Target: ribonuclease P protein component, from Bacteria: MSPAAGKPPVPGSRHTLPKSERIRRRSEFSALFESGRRIHTGSLTVILGRNPSGTRRLGLVVGRRVAKTAVRRNRMKRLLREFFRLNKHRLPASQDILIVARKDFSSMKCQDLCGELEKALAGRMKA
Starting nanobody, with residues numbered in order along the chain: QVQLVESGGGVVQPGRSLRLSCAASGSIFNIDLMGWYRQAPGKQRELVASIIIELNLPNYADSVKGRFTISRDNSKNTMYLQMNSLKPEDTAVYYCYAPGGGFDPFRESPGPLYWGQGTQVTVSS

Here is the predicted structure of the unmutated complex.
């Protein structure tokens, strides 16, 4: 991917995903938790499933038990959304990826979190 | 390893209630959902209810919605199914379950489930 030319990112807009890239329905979360393939890491659980829409979609579960302040939870969500935004083209089409935070990784360096996710998704992402 | 132990089954008349319990023990740190399946004689095992633990988000089969309530005791790692207005068609063995898993890039199906041994619920007139 060449560096983006031109405009600086709009604040806030880089931290939200379009509707088509989000797992948002209760039934979709339930289906993934019921029958998705789980990959556990030190910081998180990745749950994988397929969808009928042809897109790659992200769902996030970052609860108060893992990070007590909204600032920390939002930081963790932001890190995970950025990973997805930069890497979604490397995932199979129609892939749902649900990420459940297992500990507070709000202070983790981006490269370390990305490395953890790369290892978890080994064999399921293109180089 | 996760162990799931059900209790609370029995024989009741139609219209009555039962409360099932499922206690989880062992390496429960990996458990993010718990729920109930049931299997009546001659039928396939079917989902009854589940709860996503971190979200406290229940899901119910249409056949039990409004009559059954799933809940969890945060202090005991125990899940409950309150079954009200029981009908003869609710007669089944009820199984507590939790999805397990691990990384397996070659599997095309869901990861393994942990199951309890089952508790019989019989609703008879």
């Amino acid at each position: 991917m060449s560096p983006a030319a031109g405009k600086p990112p709009v604040p806030g807009s880089r931290h939200t995903l379009p509707k088509s890239e989000r797992i948002r329905r209760r039934s979709e979360f339930s289906a993934l938790f019921e029958s998705g393939r789980r990959i556990h890491t030190g910081s998180l659980t990745v749950i994988l499933g397929r969808n009928p829409s042809g897109t790659r979609r992200l769902g996030l579960v970052v609860g108060r038990r893992v990070a007590k302040t909204a600032v920390r939870r939002n930081r963790m969500k932001r890190l995970l959304r950025e990973f997805f935004r930069l890497n979604k083209h490397r995932l199979p089409a129609s892939q749902d990826i649900l990420i459940v935070a297992r500990k507070d990784f709000s202070s983790m360096k981006c490269q370390d979190l990305c490395g953890e996710l790369e290892k978890a998704l080994a064999g399921r992402m293109k180089a | 390893q996760v162990q799931l132990v059900e209790s609370g089954g029995g024989v009741v008349q139609p219209g009555r209630s039962l409360r099932l319990s499922c206690a989880a023990s062992g390496s429960i740190f990996n458990i993010d959902l718990m729920g109930w399946y049931r299997q009546a004689p001659g039928k396939q095992r079917e989902l009854v209810a589940s709860i996503i633990i971190e979200l406290n988000l229940p899901n119910y089969a249409d056949s039990v919605k409004g009559r059954f309530t799933i809940s969890r005791d945060n202090s005991k790692n125990t899940m409950y199914l309150q079954m009200n207005s029981l009908k003869p068609e609710d007669t089944a063995v009820y199984y507590c379950y939790a999805p397990g898993g691990g990384f397996d890039p070659f599997r095309e199906s869901p990861g393994p489930l942990y199951w309890g041994q089952g508790t019989q619920v019989t609703v008879s007139s």

Every structure and every verdict on binding here is computed, not measured at the bench.

## Trial 1: G100R + R107Y

What happens when two CDR3 residues of the binder change together, G100 to arginine and R107 to tyrosine? In the starting design, G100 only brushes the target's R38, and R107 has no lasting contact.

Predicted binding is reduced, and the starting design remains the current lead. The model no longer settles on a placement for the binder, so no new contacts can be read. One possible reason is that R100 brings positive charge close to the target's R38, but the two changes are not separated.

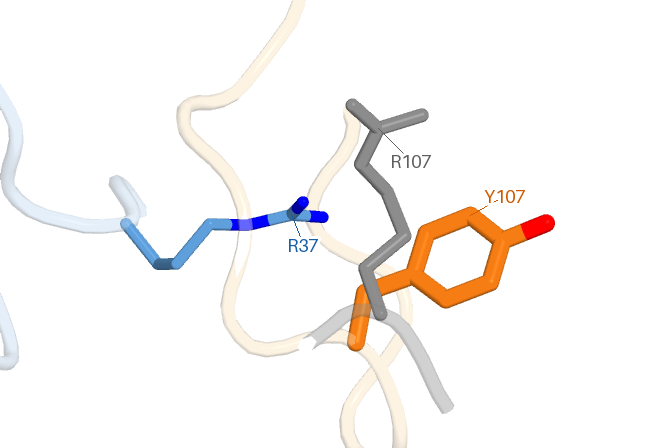
Close-up of R107Y with the target's R37; the old side chain is gray, the new one orange and the target's residues blue. Throughout, dashed lines are the polar contacts of just the one model drawn; the text counts only contacts that most of the models share.

## Trial 2: L57W + P105F

What do two large aromatic residues do, one in CDR2 and one in CDR3? L57 lies against the target's R26, while P105 touches nothing consistently.

Predicted binding is greatly improved, and the double change becomes the current lead. W57 keeps R26 and adds the target's F29; F105 reaches H40 and T41. Elsewhere, the binder's E54 gains contacts with R64 and R65, while D32 loses its salt bridge with R38. The likely reason is the extra aromatic surface, though the pair shares the credit.

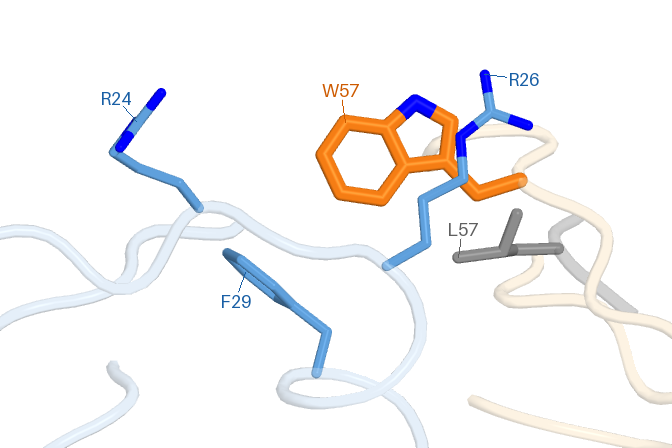
Close-up of L57W with the target's R24, R26 and F29.

## Trial 3: I31S + P58E

Can the binder take a small polar residue in CDR1 and an acid in CDR2? I31 sits loosely by the target's R65, and P58 makes slight contact with R26.

Predicted binding is sharply reduced, so the lead stands. The binder shifts on the target. S31 touches nothing steadily, and E58 hydrogen-bonds to R26 through its backbone, with no salt bridge from its acid. D32 trades R102 for R38, and I52 loses the target's F29. That lost greasy contact may contribute, but the contacts don't show which change moves the binder.

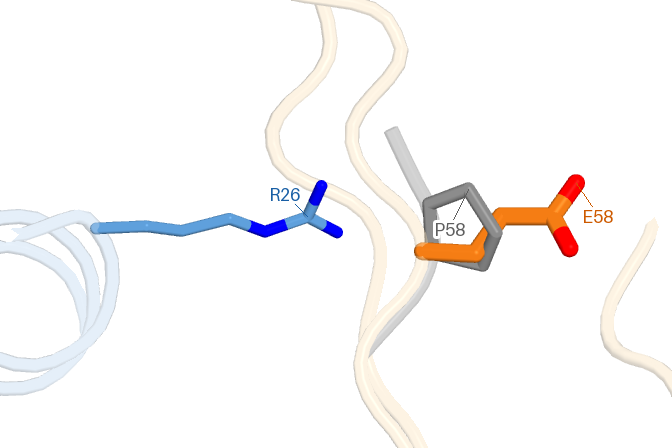
Close-up of P58E with the target's R26, the old binder laid onto the new pose.

## Trial 4: I52T + Y97N

How much depends on I52 in CDR2 and Y97 in CDR3? I52 rests against the target's F29 and F33, and Y97 lies against E34.

The modelled interaction gets much weaker, and the change is not kept. T52 holds F33 but loses F29, N97 has no lasting contact, and a regained salt bridge between D32 and R38 does not make up for it. Both new side chains are smaller than the old ones, which probably leaves less surface buried; the trial cannot say which loss matters more.

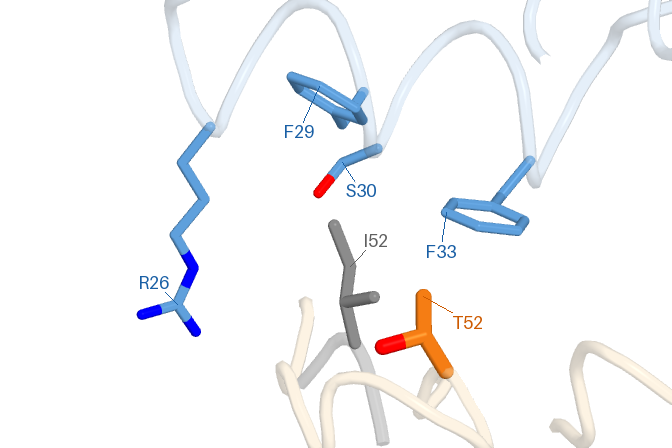
Close-up of I52T with the target's R26, F29, S30 and F33.

## Trial 5: N30S + F106G

What if N30 in CDR1 becomes serine while F106 in CDR3 loses its side chain altogether? N30 grazes the target's R102. F106 pairs backbone to backbone with H40, and its ring covers T41, K119 and A120.

Predicted binding is reduced, and the current lead is unchanged. S30 touches R102 as lightly as before, but G106 keeps only faint contacts with I39, A120 and A122. E108 also loses I39, and S109 loses its backbone pairing with R38. Since glycine has no side chain to replace the ring, F106G is the likelier cause.

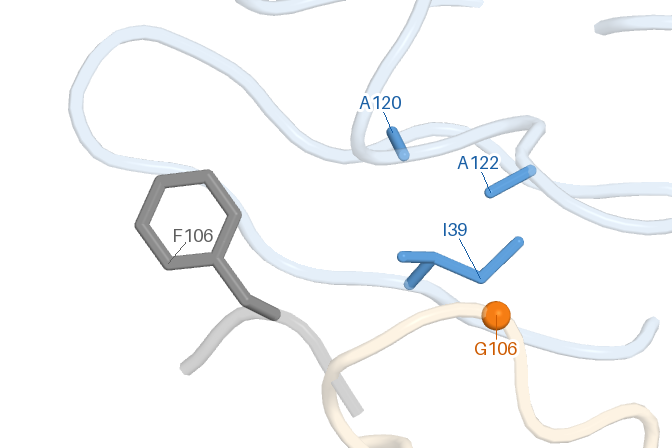
Close-up of F106G with the target's I39, A120 and A122, the old binder laid onto the new pose.

## Trial 6: N30T + S109L

Does the edge of the interface accept threonine at CDR1 position 30 and leucine at CDR3 position 109? N30 still only grazes the target's R102, while S109 pairs with R38 through its backbone.

The prediction turns out weaker, and neither change is carried forward. Yet T30 touches R102 just as lightly, and L109 keeps the backbone pairing. The contacts don't explain the drop.

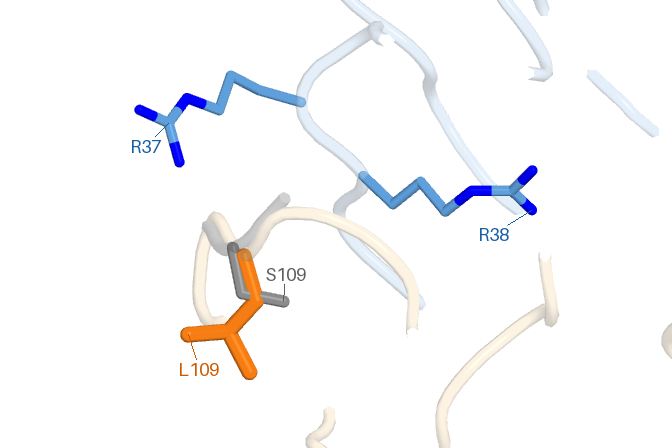
Close-up of S109L with the target's R37 and R38.

## Trial 7: G102Y + S109P

What follows from putting a bulky tyrosine at G102 and a proline at S109, both in CDR3? G102 lies near the target's H40 with little contact, and S109 has its backbone pairing with R38.

Predicted binding falls sharply, leaving the lead in place. Y102 still does little at H40, and P109 loses R38. Nearby, F106 gives up its pairing with H40 and its hold on T41 and A120, although F103 gains R38. Proline is a poor fit for backbone pairing, which probably accounts for at least the loss at 109.

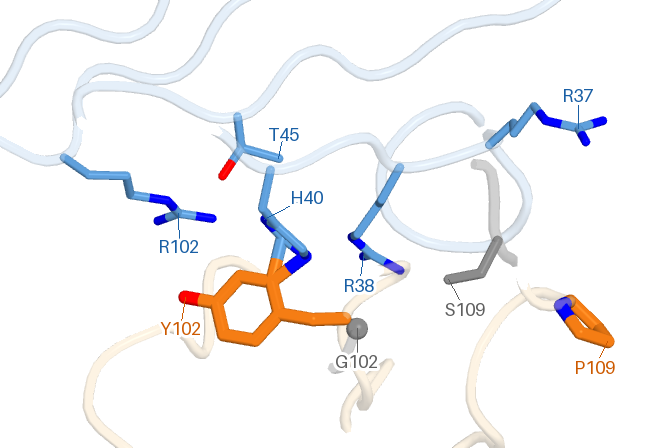
Close-up of S109P and G102Y with the target's R37, R38, H40, T45 and R102.

## Trial 8: L33Y + F103L

Could tyrosine stand in for L33 in CDR1, with leucine replacing F103 in CDR3? L33 lies against the target's S30 and F33; F103 makes only passing contact with H40.

Predicted binding is essentially unchanged, so the current lead is kept. Y33 holds S30 and F33 and adds E34, including a hydrogen bond, while L103 has no lasting contact. E54 loses R65 and P99 loses F33. Gains and losses may simply offset each other: tyrosine is large enough to cover the same surface.

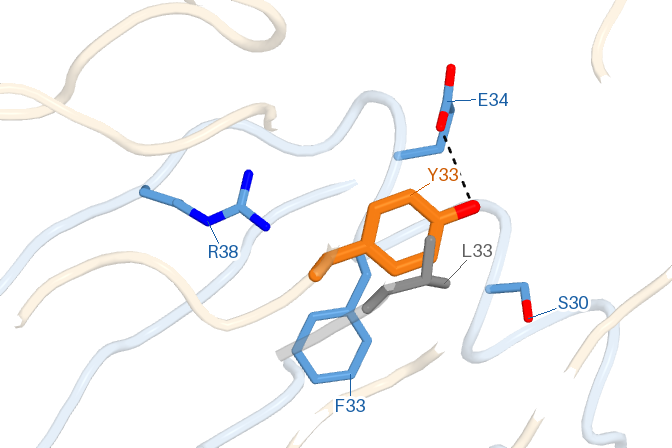
Close-up of L33Y with the target's S30, F33, E34 and R38.

## Trial 9: L33I + P110E

What about a closer relative of leucine at position 33, joined by an acid at P110 in CDR3? L33 has the contacts just described, and P110 hydrogen-bonds to the target's R38 through its backbone.

The modelled interaction becomes far weaker, and the lead does not move. I33 still covers S30 and F33, but E110 has no steady contact, even though D32 regains R38. As isoleucine is similar to leucine in size and greasiness, the loss at 110 looks the likelier cause, though this is not isolated.

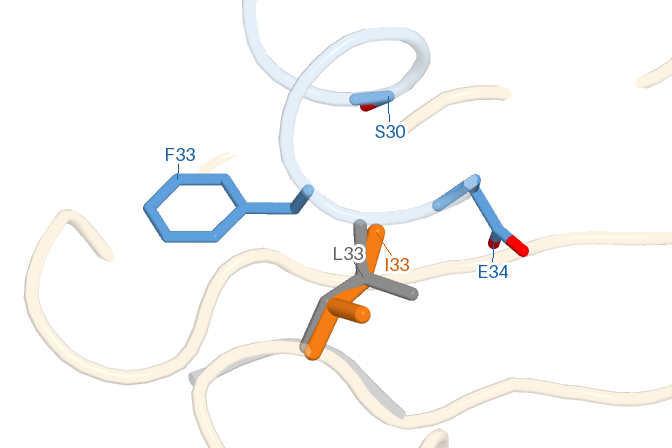
Close-up of L33I with the target's S30, F33 and E34.

## Trial 10: L33S + S109L

And if position 33 becomes small and polar, with leucine again at 109? L33 covers the target's S30 and F33, and S109 pairs with R38.

Predicted binding is much reduced; the current lead stays. S33 merely touches F33, while L109 keeps its backbone pairing. New polar contacts, including a salt bridge from D32 to R38, don't rescue the result. Serine offers little greasy surface to F33, a probable part of the cause, but S109L is also in the losing pair of trial 6.

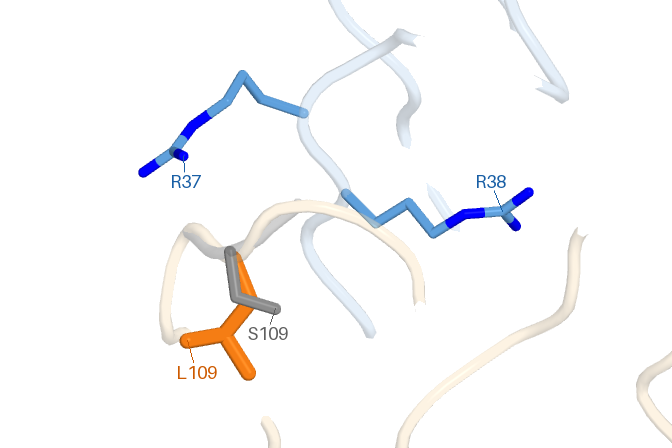
Close-up of S109L with the target's R37 and R38.

## Trial 11: N30Y + G101T

Does a larger CDR1 side chain at N30 help, alongside threonine at G101 in CDR3? N30 has only its light touch on the target's R102, and G101 sits loosely by R38 and H40.

Predicted binding is reduced, and the lead holds. Y30 nonetheless gains a good deal: H40, R102 and a side-chain hydrogen bond to the backbone of T41. T101 just grazes H40, while L33 loses S30 and P99 loses F33. More contacts do not mean a better prediction here, and the contacts leave the reason open.

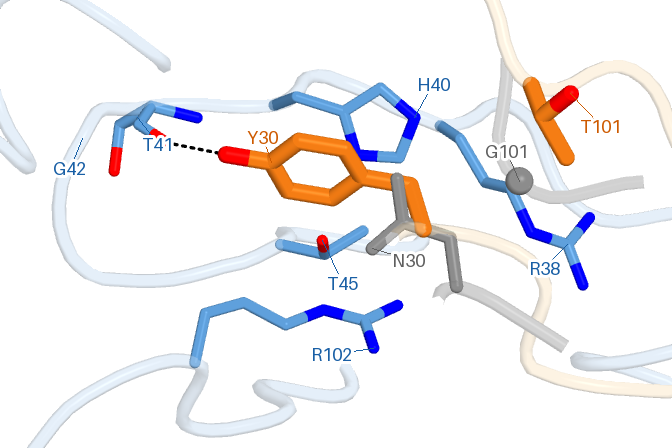
Close-up of N30Y and G101T with the target's R38, H40, T41, G42, T45 and R102.

## Trial 12: W57Q + Y97R

What if W57 gives way to glutamine, and Y97 to a charged arginine facing the target's E34? W57 covers R26 and F29, and Y97 lies against E34.

The prediction drops steeply, and the current lead survives. R97 does form a salt bridge with E34, but Q57 only skims R26 and loses F29. Glutamine lacks the aromatic surface of tryptophan, a likely reason for some of the loss.

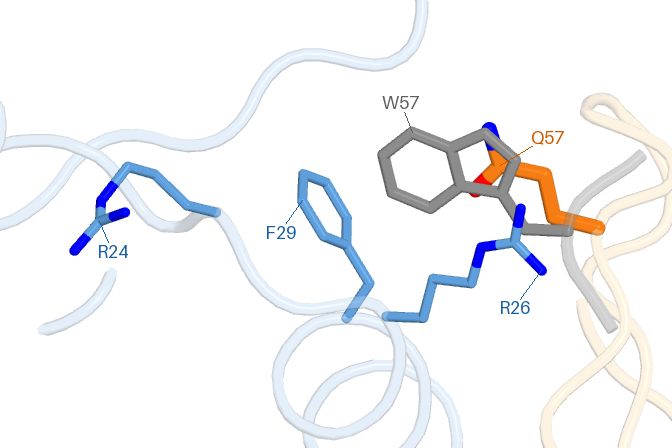
Close-up of W57Q with the target's R24, R26 and F29.

## Trial 13: P99V + R107K

What do two modest CDR3 changes do, valine for P99 and lysine for R107? P99 rests on the target's F33 and E34, and R107 lightly touches R38 and I39.

Predicted binding is improved, and this pair joins L57W + P105F in the new current lead. V99 touches F33, E34 and R38 only lightly, and K107 matches the old contacts with the same charge. Elsewhere, D32 bonds to R38, and I52 and N59 both reach S30. Those added contacts may help, but the gain can't be assigned to either change.

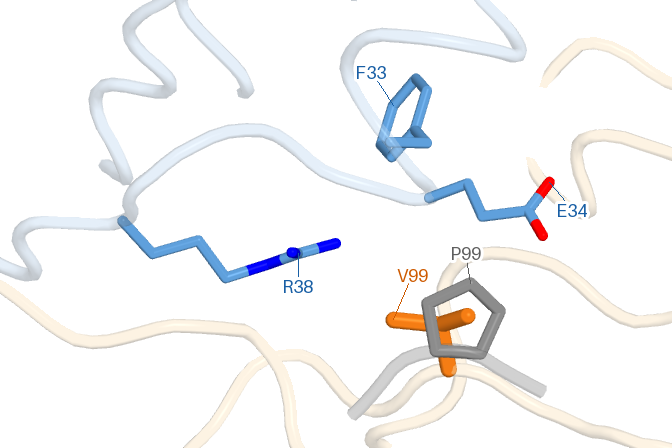
Close-up of P99V with the target's F33, E34 and R38.

## Trial 14: N30S + G101P

Can this lead take serine at 30 and proline at 101? N30 now has no steady contact, and G101 hydrogen-bonds to the target's H40 through its backbone.

Predicted binding is about the same, and the lead is retained. S30 is equally idle. P101 loses the bond to H40 and sits lightly by R38 and R102, so that bond appears dispensable in the model.

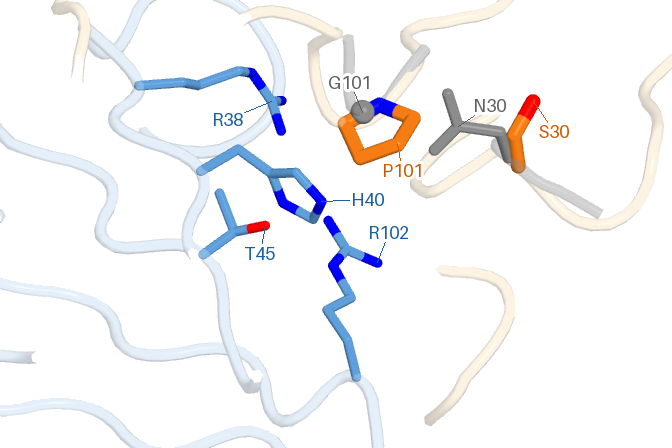
Close-up of G101P and N30S with the target's R38, H40, T45 and R102.

## Trial 15: F103L + F106L

Do two CDR3 phenylalanines need their rings? F103 barely meets the target's H40, whereas F106 pairs with H40 and covers T41, K119 and A120.

Predicted binding holds level, and the lead is not replaced. L106 keeps the pairing, K119 and A120, but loses T41; L103 is as peripheral as F103. Leucine is still sizeable and greasy, which probably explains why it serves where glycine, in trial 5, does not.

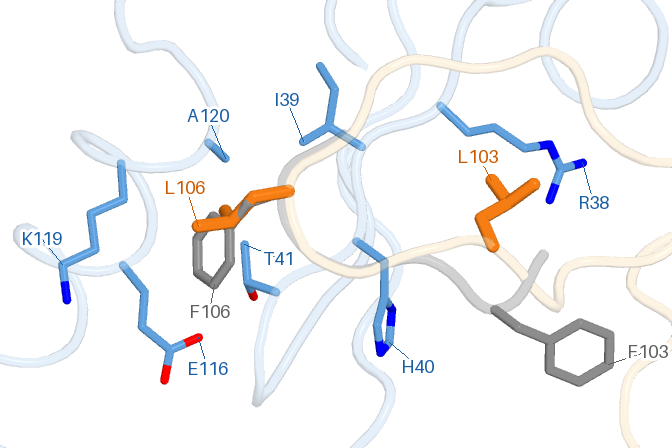
Close-up of F106L and F103L with the target's R38, I39, H40, T41, E116, K119 and A120.

## What does this target want from a binder?

The best design overall is the lead from trial 13, carrying L57W, P105F, P99V and R107K, with predicted binding far stronger than the start: QVQLVESGGGVVQPGRSLRLSCAASGSIFNIDLMGWYRQAPGKQRELVASIIIELNWPNYADSVKGRFTISRDNSKNTMYLQMNSLKPEDTAVYYCYAVGGGFDFFKESPGPLYWGQGTQVTVSS

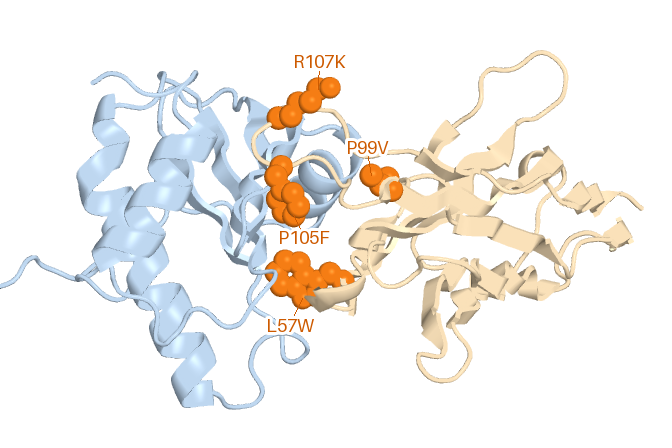
The whole final complex, target pale blue and binder pale orange, with the side chains that differ from the start as orange spheres.

The predictions favor greasy or aromatic side chains against the target's helix around R26, F29, S30 and F33. Binder positions 33, 52 and 57 do this work: leucine or tyrosine suits 33, isoleucine 52 and tryptophan 57. Small or polar replacements there appear only in losing pairs. At 97, tyrosine by E34 outlasts asparagine and arginine, though always with a second change alongside.

Along the target's R38 to T41, CDR3 needs its backbone pairing and a sizeable greasy residue at 106, either phenylalanine or leucine. Glycine at 106 and proline at 109 are best avoided, as is glutamate at 110, with the caution that each was tried with a partner.

The target's many arginines also suit acids: D32, E54 and E108 form salt bridges in the final model, though none was itself tested. Position 30 matters less than its contacts suggest, since serine is tolerated and a well-connected tyrosine brings no gain in its pair.